Student: The target is molybdenum cofactor cytidylyltransferase from Sulfobacillus, or possibly one domain of it: MGANASMPSAVTVVLAAGLARRMGQAKPTLPWNGITLLDHVVHTASRADTPVVTVVDHRVRPTTAFWVENPDPSQGVASSIQTGVRWVREHWGAVPVQVLLADQPFVTADDIRRIWDAFEARPDSVHAVRPFYDGIPGHPVVFDARFDAVIFSLAGDRGLGAVWSSRPEVMGVPVAVGKSRPHPATDIDTPADYQQALAWLAQQSE

The starting design is a 74-residue minibinder: NALERAYGKVLYYVFLVFFRAYRKGKMKKLEKHRKRLEELGDEISETKDPEKKLELIKQMFEEAKKAAEEAAKQ

Where do they meet?

Tutor: The binder's first helix lies across the target's Met7, Pro51, Phe66, Trp87, His91 and Trp92. Its second helix reaches the target's Arg61, Thr63 and Trp67. All structures and outcomes here are computed, with no experimental check. Each mutant is compared with the best design so far, the template.

Student: What does glycine in place of the binder's Leu11 do?

Tutor: Leu11 rests against the target's Phe66 and Trp87. The mutant scores far below the template. It has no reliable pose, probably because glycine leaves those rings uncovered.

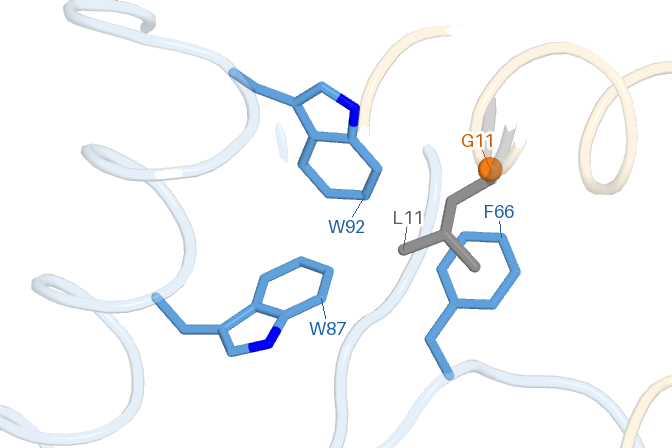
Glycine in place of Leu11, overlaid near target Phe66 and Trp87, with the old side chain gray, the new residue orange and the target blue. These views use one predicted model apiece and draw its polar contacts as dashes; the description keeps to bonds found in a majority of the models.

Student: And methionine in place of Tyr12?

Tutor: Tyr12 lies against the target's Ser6, Met7, Pro8 and Pro51. The edit is computed to be highly unfavorable. The binder cannot be placed with confidence, suggesting that these loops prefer a flat ring to a flexible chain.

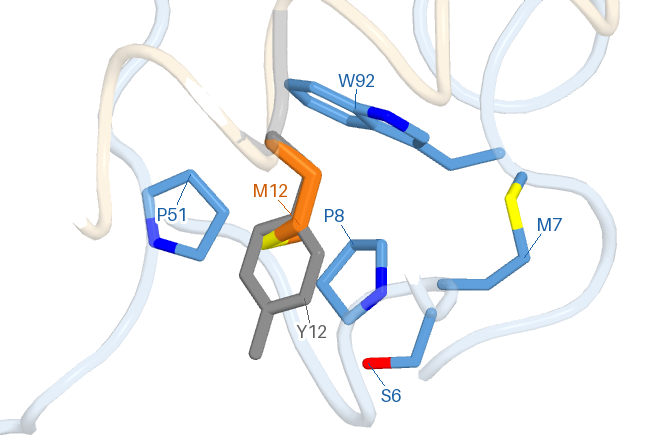
Methionine in place of Tyr12, overlaid near target Met7, Pro8 and Pro51.

Student: What about lysine in place of Phe19?

Tutor: Phe19, further along the first helix, grazes the target's Ser46 and Asp49. This mutant is superior by the score and becomes the template. Lysine only brushes Asp49, and binder Asp42 loses a salt bridge to target Arg61. A positive charge may suit the nearby acid, though the contacts hardly explain the gain.

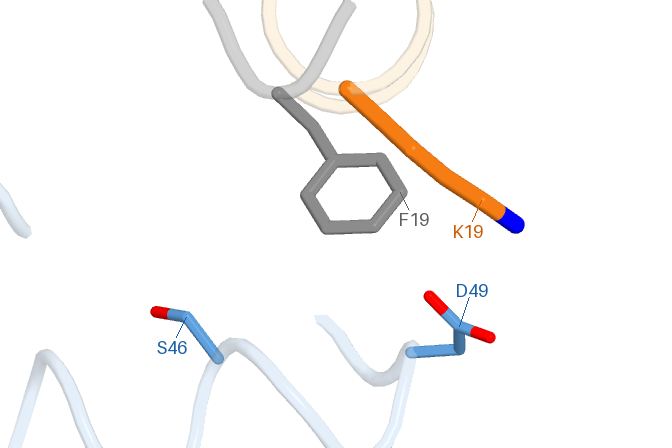
Lysine in place of Phe19, with target Ser46 and Asp49.

Student: Asparagine in place of Glu4, together with valine in place of Leu11?

Tutor: Glu4 hydrogen-bonds to target His91, while Leu11 covers target Phe66 and Trp87. The pair scores far above the template, and both are kept. Asn4 still touches His91, and Val11 adds target Trp92. Binder Tyr7 gains Phe66 and Trp87, and Asp42 recovers its salt bridge, though binder Arg5 and Tyr13 lose contacts. Shorter side chains may seat the helix better, but neither edit can be credited alone.

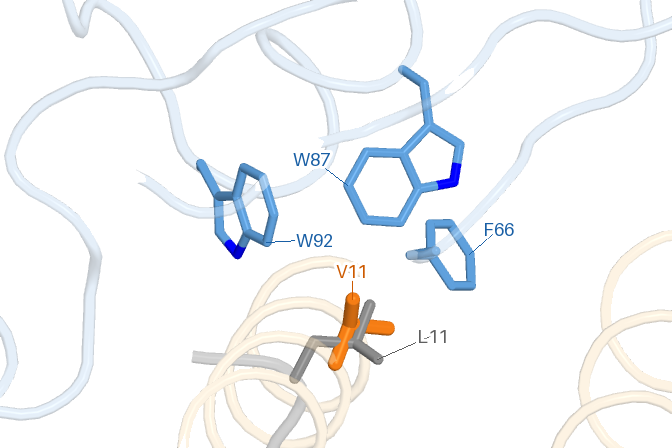
Valine in place of Leu11, with target Phe66, Trp87 and Trp92.

Student: How about alanine in place of Gly8, with leucine in place of Val11?

Tutor: Gly8's backbone hydrogen-bonds to target Trp92, beside Val11's aromatic partners. Together the edits are predicted to be very harmful. No dependable pose emerges. Earlier templates accommodate leucine, so crowding by alanine is plausible but unproven.

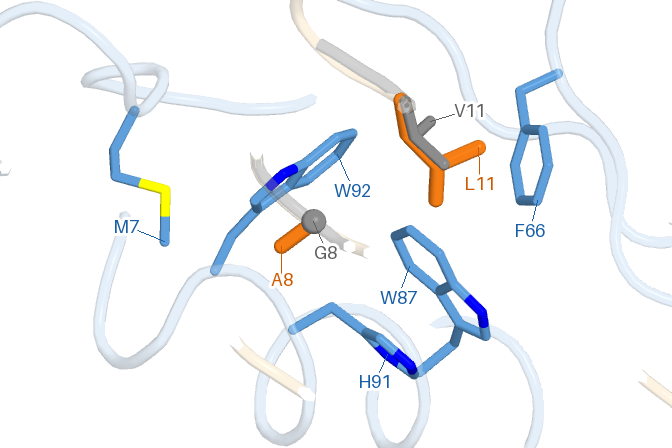
Alanine in place of Gly8 and leucine in place of Val11, overlaid near target Phe66, Trp87 and Trp92.

Student: Phenylalanine in place of Tyr12, plus tyrosine in place of Phe15?

Tutor: Tyr12 touches its loop partners and target Trp92, and Phe15 sits on target Thr50 and Pro51. The score is about level, so the template stays. Both rings keep their contacts, and Tyr15 adds a hydrogen bond to Thr50's backbone. The rings seem to matter more than the hydroxyls.

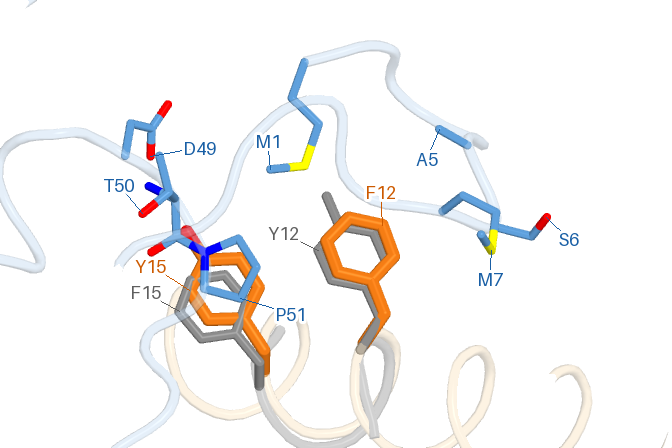
Phenylalanine in place of Tyr12 and tyrosine in place of Phe15, with target Met7, Thr50 and Pro51.

Student: And phenylalanine in place of Tyr7?

Tutor: Tyr7 leans on the target's Phe66, Trp87 and His91. The edit is predicted to be harmless, but is not adopted. Phenylalanine keeps those partners, so the hydroxyl looks dispensable.

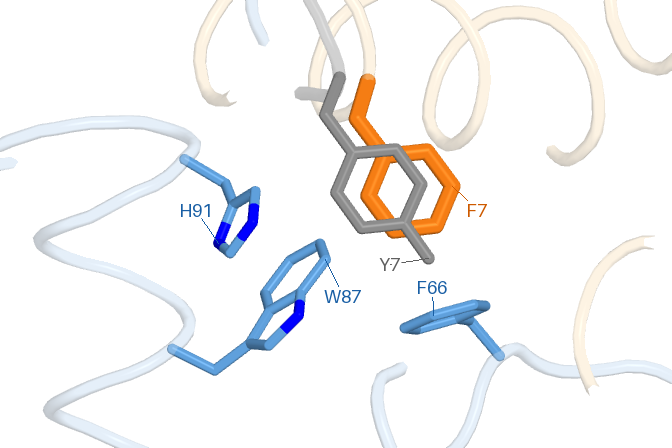
Phenylalanine in place of Tyr7, with target Phe66, Trp87 and His91.

Student: What does isoleucine in place of Glu38 do?

Tutor: Glu38, on the second helix, touches target Arg61. The edit is computed to be favorable and joins the template. Ile38 lies along the target's Thr63, Thr64, Ala65 and Phe66, where a branched hydrocarbon probably fits better than a charge. The first helix also trades contacts, with Val14 meeting Phe66 as Tyr7 leaves it.

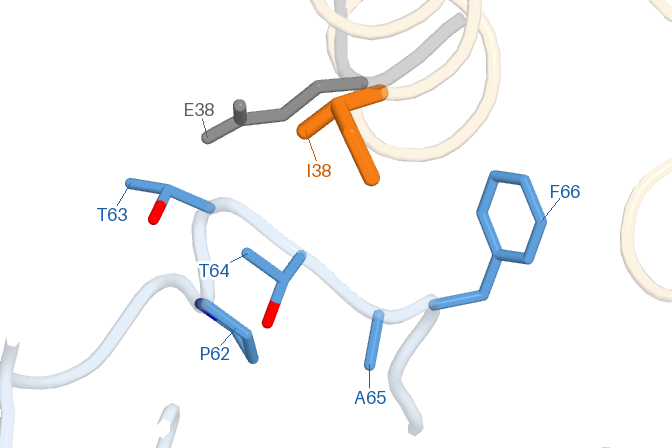
Isoleucine in place of Glu38, with the target loop from Pro62 to Phe66.

Student: Lysine in place of Arg34?

Tutor: Arg34, a helical turn away, skims target Thr63 and Thr64. The mutant scores below the template. Lysine settles against Thr63, while binder Asn4 loses target Glu90. The contacts offer no clear reason.

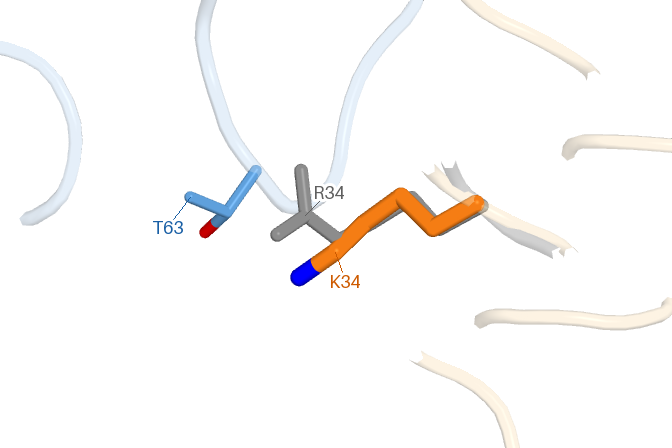
Lysine in place of Arg34, with target Thr63.

Student: What about serine in place of Arg5?

Tutor: In the current template, Arg5 on the first helix hydrogen-bonds to the backbone of target Glu90 and touches His91. This mutant is far inferior by the score. Serine makes no lasting contact and the binder shifts, likely because a long anchoring side chain is gone.

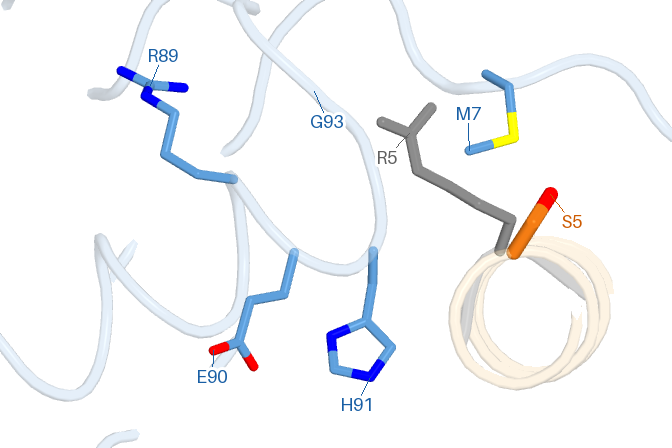
Serine in place of Arg5, with target Glu90 and His91.

Student: Glutamate in place of Lys9?

Tutor: Lys9 lies against target Met7. The charge reversal is predicted to be very harmful. Glutamate still touches Met7, but the pose moves and contacts with target Asp49, Thr64 and Glu90 drop away. Charge may matter here, although no lost salt bridge accounts for it.

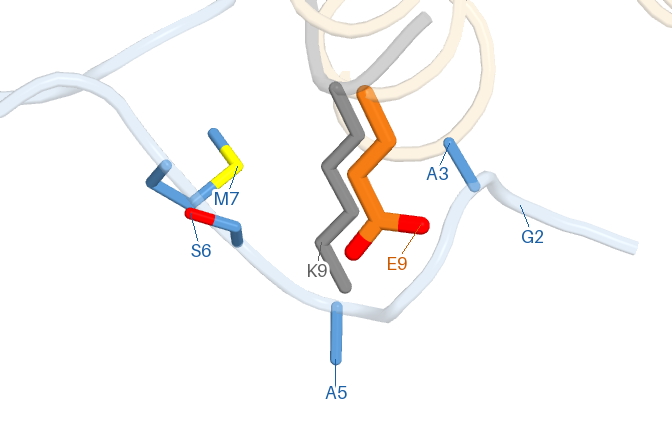
Glutamate in place of Lys9, with target Ser6 and Met7.

Student: And glutamate in place of both Phe15 and Ile38?

Tutor: Phe15 covers the target from Asp49 to Pro51, and Ile38 from Thr63 to Phe66. The mutant scores far below the template. Its placement is uncertain. Earlier templates carry Glu38, so suspicion falls mainly on trading a ring for an acid beside Asp49.

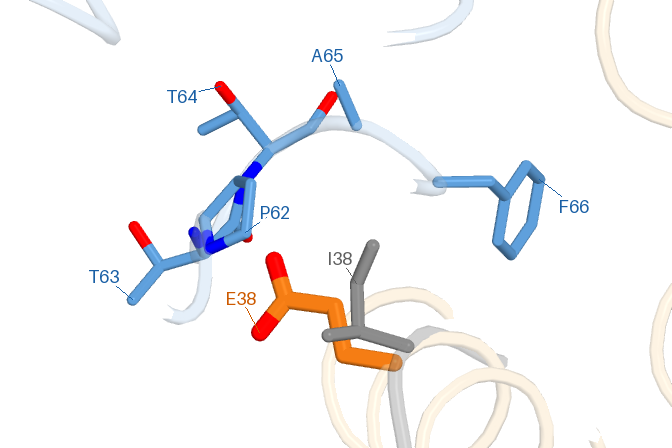
Glutamate in place of Ile38, overlaid near target Pro62 to Phe66.

Student: Isoleucine in place of Asp42?

Tutor: Asp42, on the second helix, hydrogen-bonds to target Trp67. The edit is computed to be strongly unfavorable. Isoleucine touches Trp67, but its side chain cannot accept a hydrogen bond, and nonpolar contact is apparently no substitute.

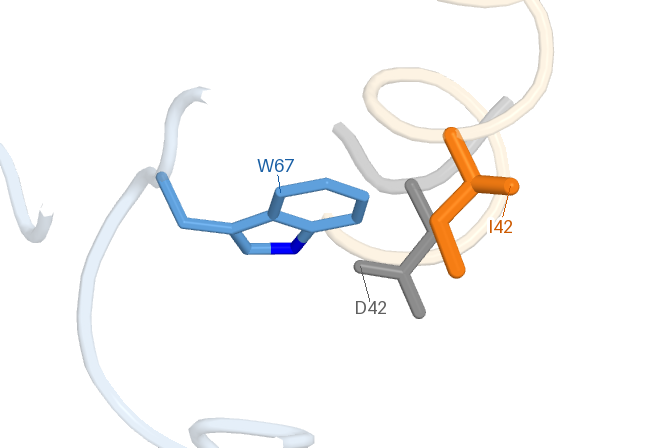
Isoleucine in place of Asp42, with target Trp67.

Student: How does histidine in place of Arg23 fare?

Tutor: Arg23, late in the first helix, forms a salt bridge with target Asp49. By the score, the mutant is greatly inferior. Histidine holds no stable contact, presumably because it is shorter and mostly uncharged.

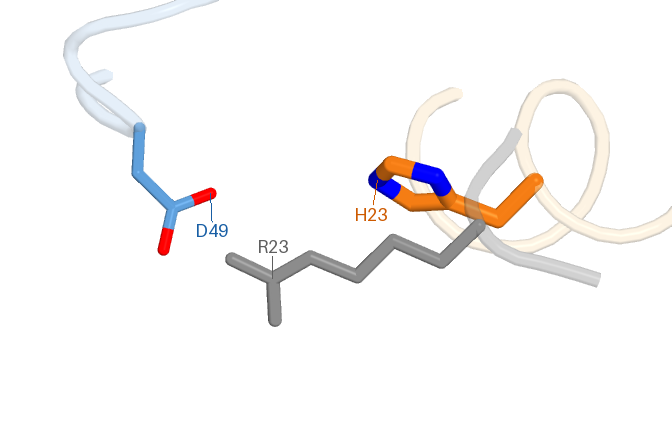
Histidine in place of Arg23, with target Asp49.

Student: Tyrosine in place of Gly41?

Tutor: Gly41, on the second helix, scarcely reaches target Phe66. The edit is predicted to be harmful. Tyrosine meets Phe66 and Trp67, but first-helix contacts rearrange, and binder Val14 loses Phe66. The bulk may disturb the existing fit.

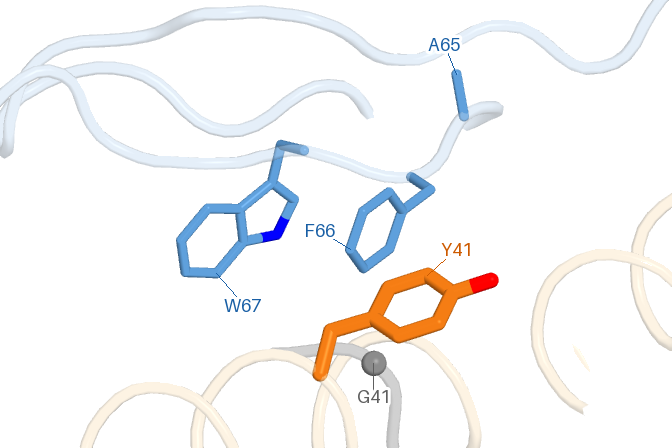
Tyrosine in place of Gly41, with target Phe66 and Trp67.

Student: What about serine in place of Tyr7?

Tutor: Tyr7 now rests on target Trp87 and His91. This mutant scores far below the template. Serine only grazes His91. Since phenylalanine is tolerated, the missing ring is the likely cause.

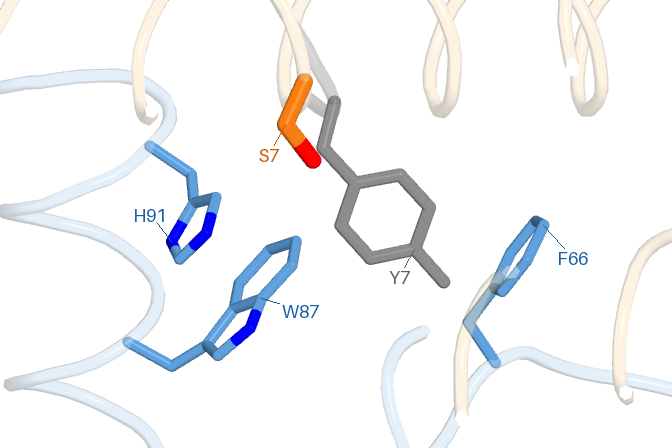
Serine in place of Tyr7, with target Trp87 and His91.

Student: Leucine in place of Arg5, with isoleucine in place of Val11?

Tutor: Arg5 holds target Glu90 and His91, and Val11 touches target Phe66 and Trp92. The pair is computed to be highly unfavorable. Ile11 adds target Trp87, but Leu5 finds no steady partner and the pose shifts. As with serine, losing arginine could be enough, so isoleucine's own effect is unknown.

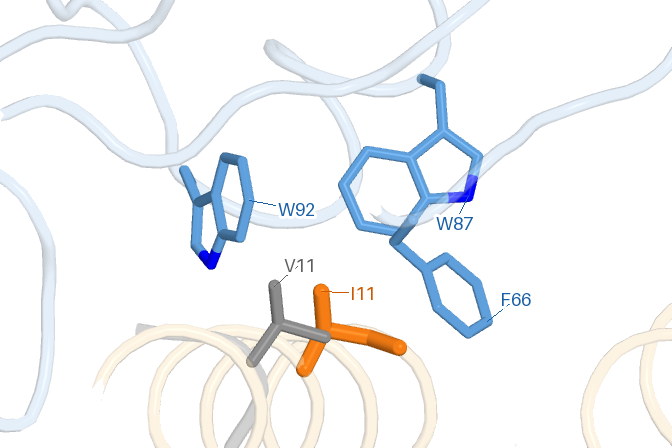
Isoleucine in place of Val11, with target Phe66, Trp87 and Trp92.

Student: Lysine in place of Arg5, with phenylalanine in place of Val17?

Tutor: Arg5 bonds to target Glu90's backbone, whereas Val17, on the same helix, has no regular target partner. The mutant is far inferior by the score. No trustworthy pose results. Lysine may not reproduce arginine's bond, or phenylalanine may strain the binder's fold.

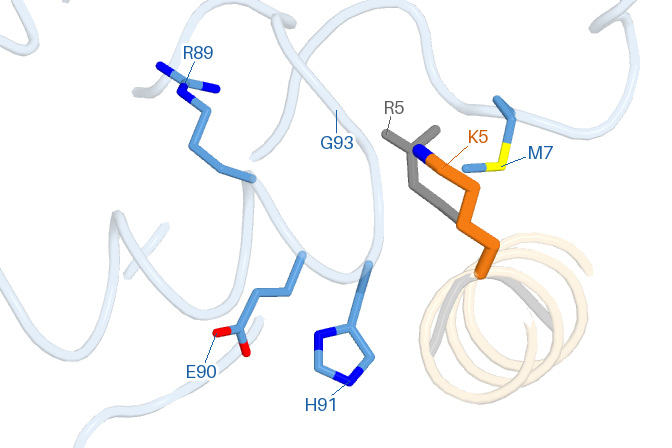
Lysine in place of Arg5, overlaid near target Glu90 and His91.

Student: Which design ranks highest overall?

Tutor: The one carrying Asn4, Val11, Lys19 and Ile38, which scores far above the start: NALNRAYGKVVYYVFLVFKRAYRKGKMKKLEKHRKRLIELGDEISETKDPEKKLELIKQMFEEAKKAAEEAAKQ

Its interface is confidently predicted, with salt bridges from binder Lys19 and Arg23 to target Asp49, and from binder Glu46 to target Arg61.

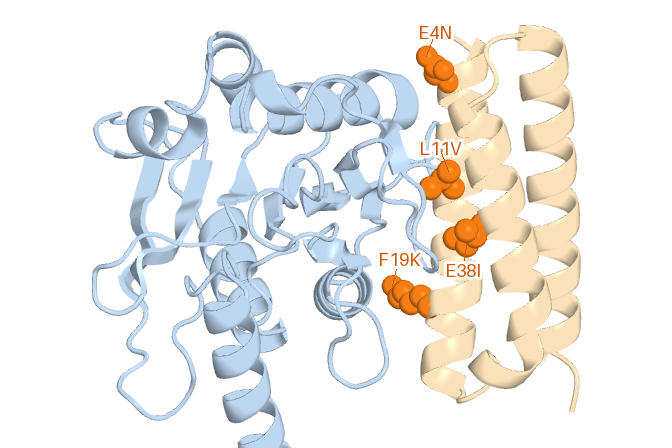
The final complex, with the target pale blue, the binder pale orange and side chains that differ from the start as orange spheres.

Student: So what does this target want from a binder?

Tutor: The predictions favor a first helix with aromatic rings at 7, 12 and probably 15, and a nonpolar residue at 11 facing the target's aromatic cluster. Valine does best there, alongside Asn4 and Gly8, though their separate roles are unresolved. They also favor arginine at 5 for target Glu90's backbone, and positive charges at 19 and 23 near target Asp49. On the second helix, they prefer isoleucine at 38 and a hydrogen-bond acceptor at 42 for target Trp67. They disfavor stripping the side chain from 7 or 11, an acid at 9 and probably 15, lysine at 34, and a bulky ring at 41.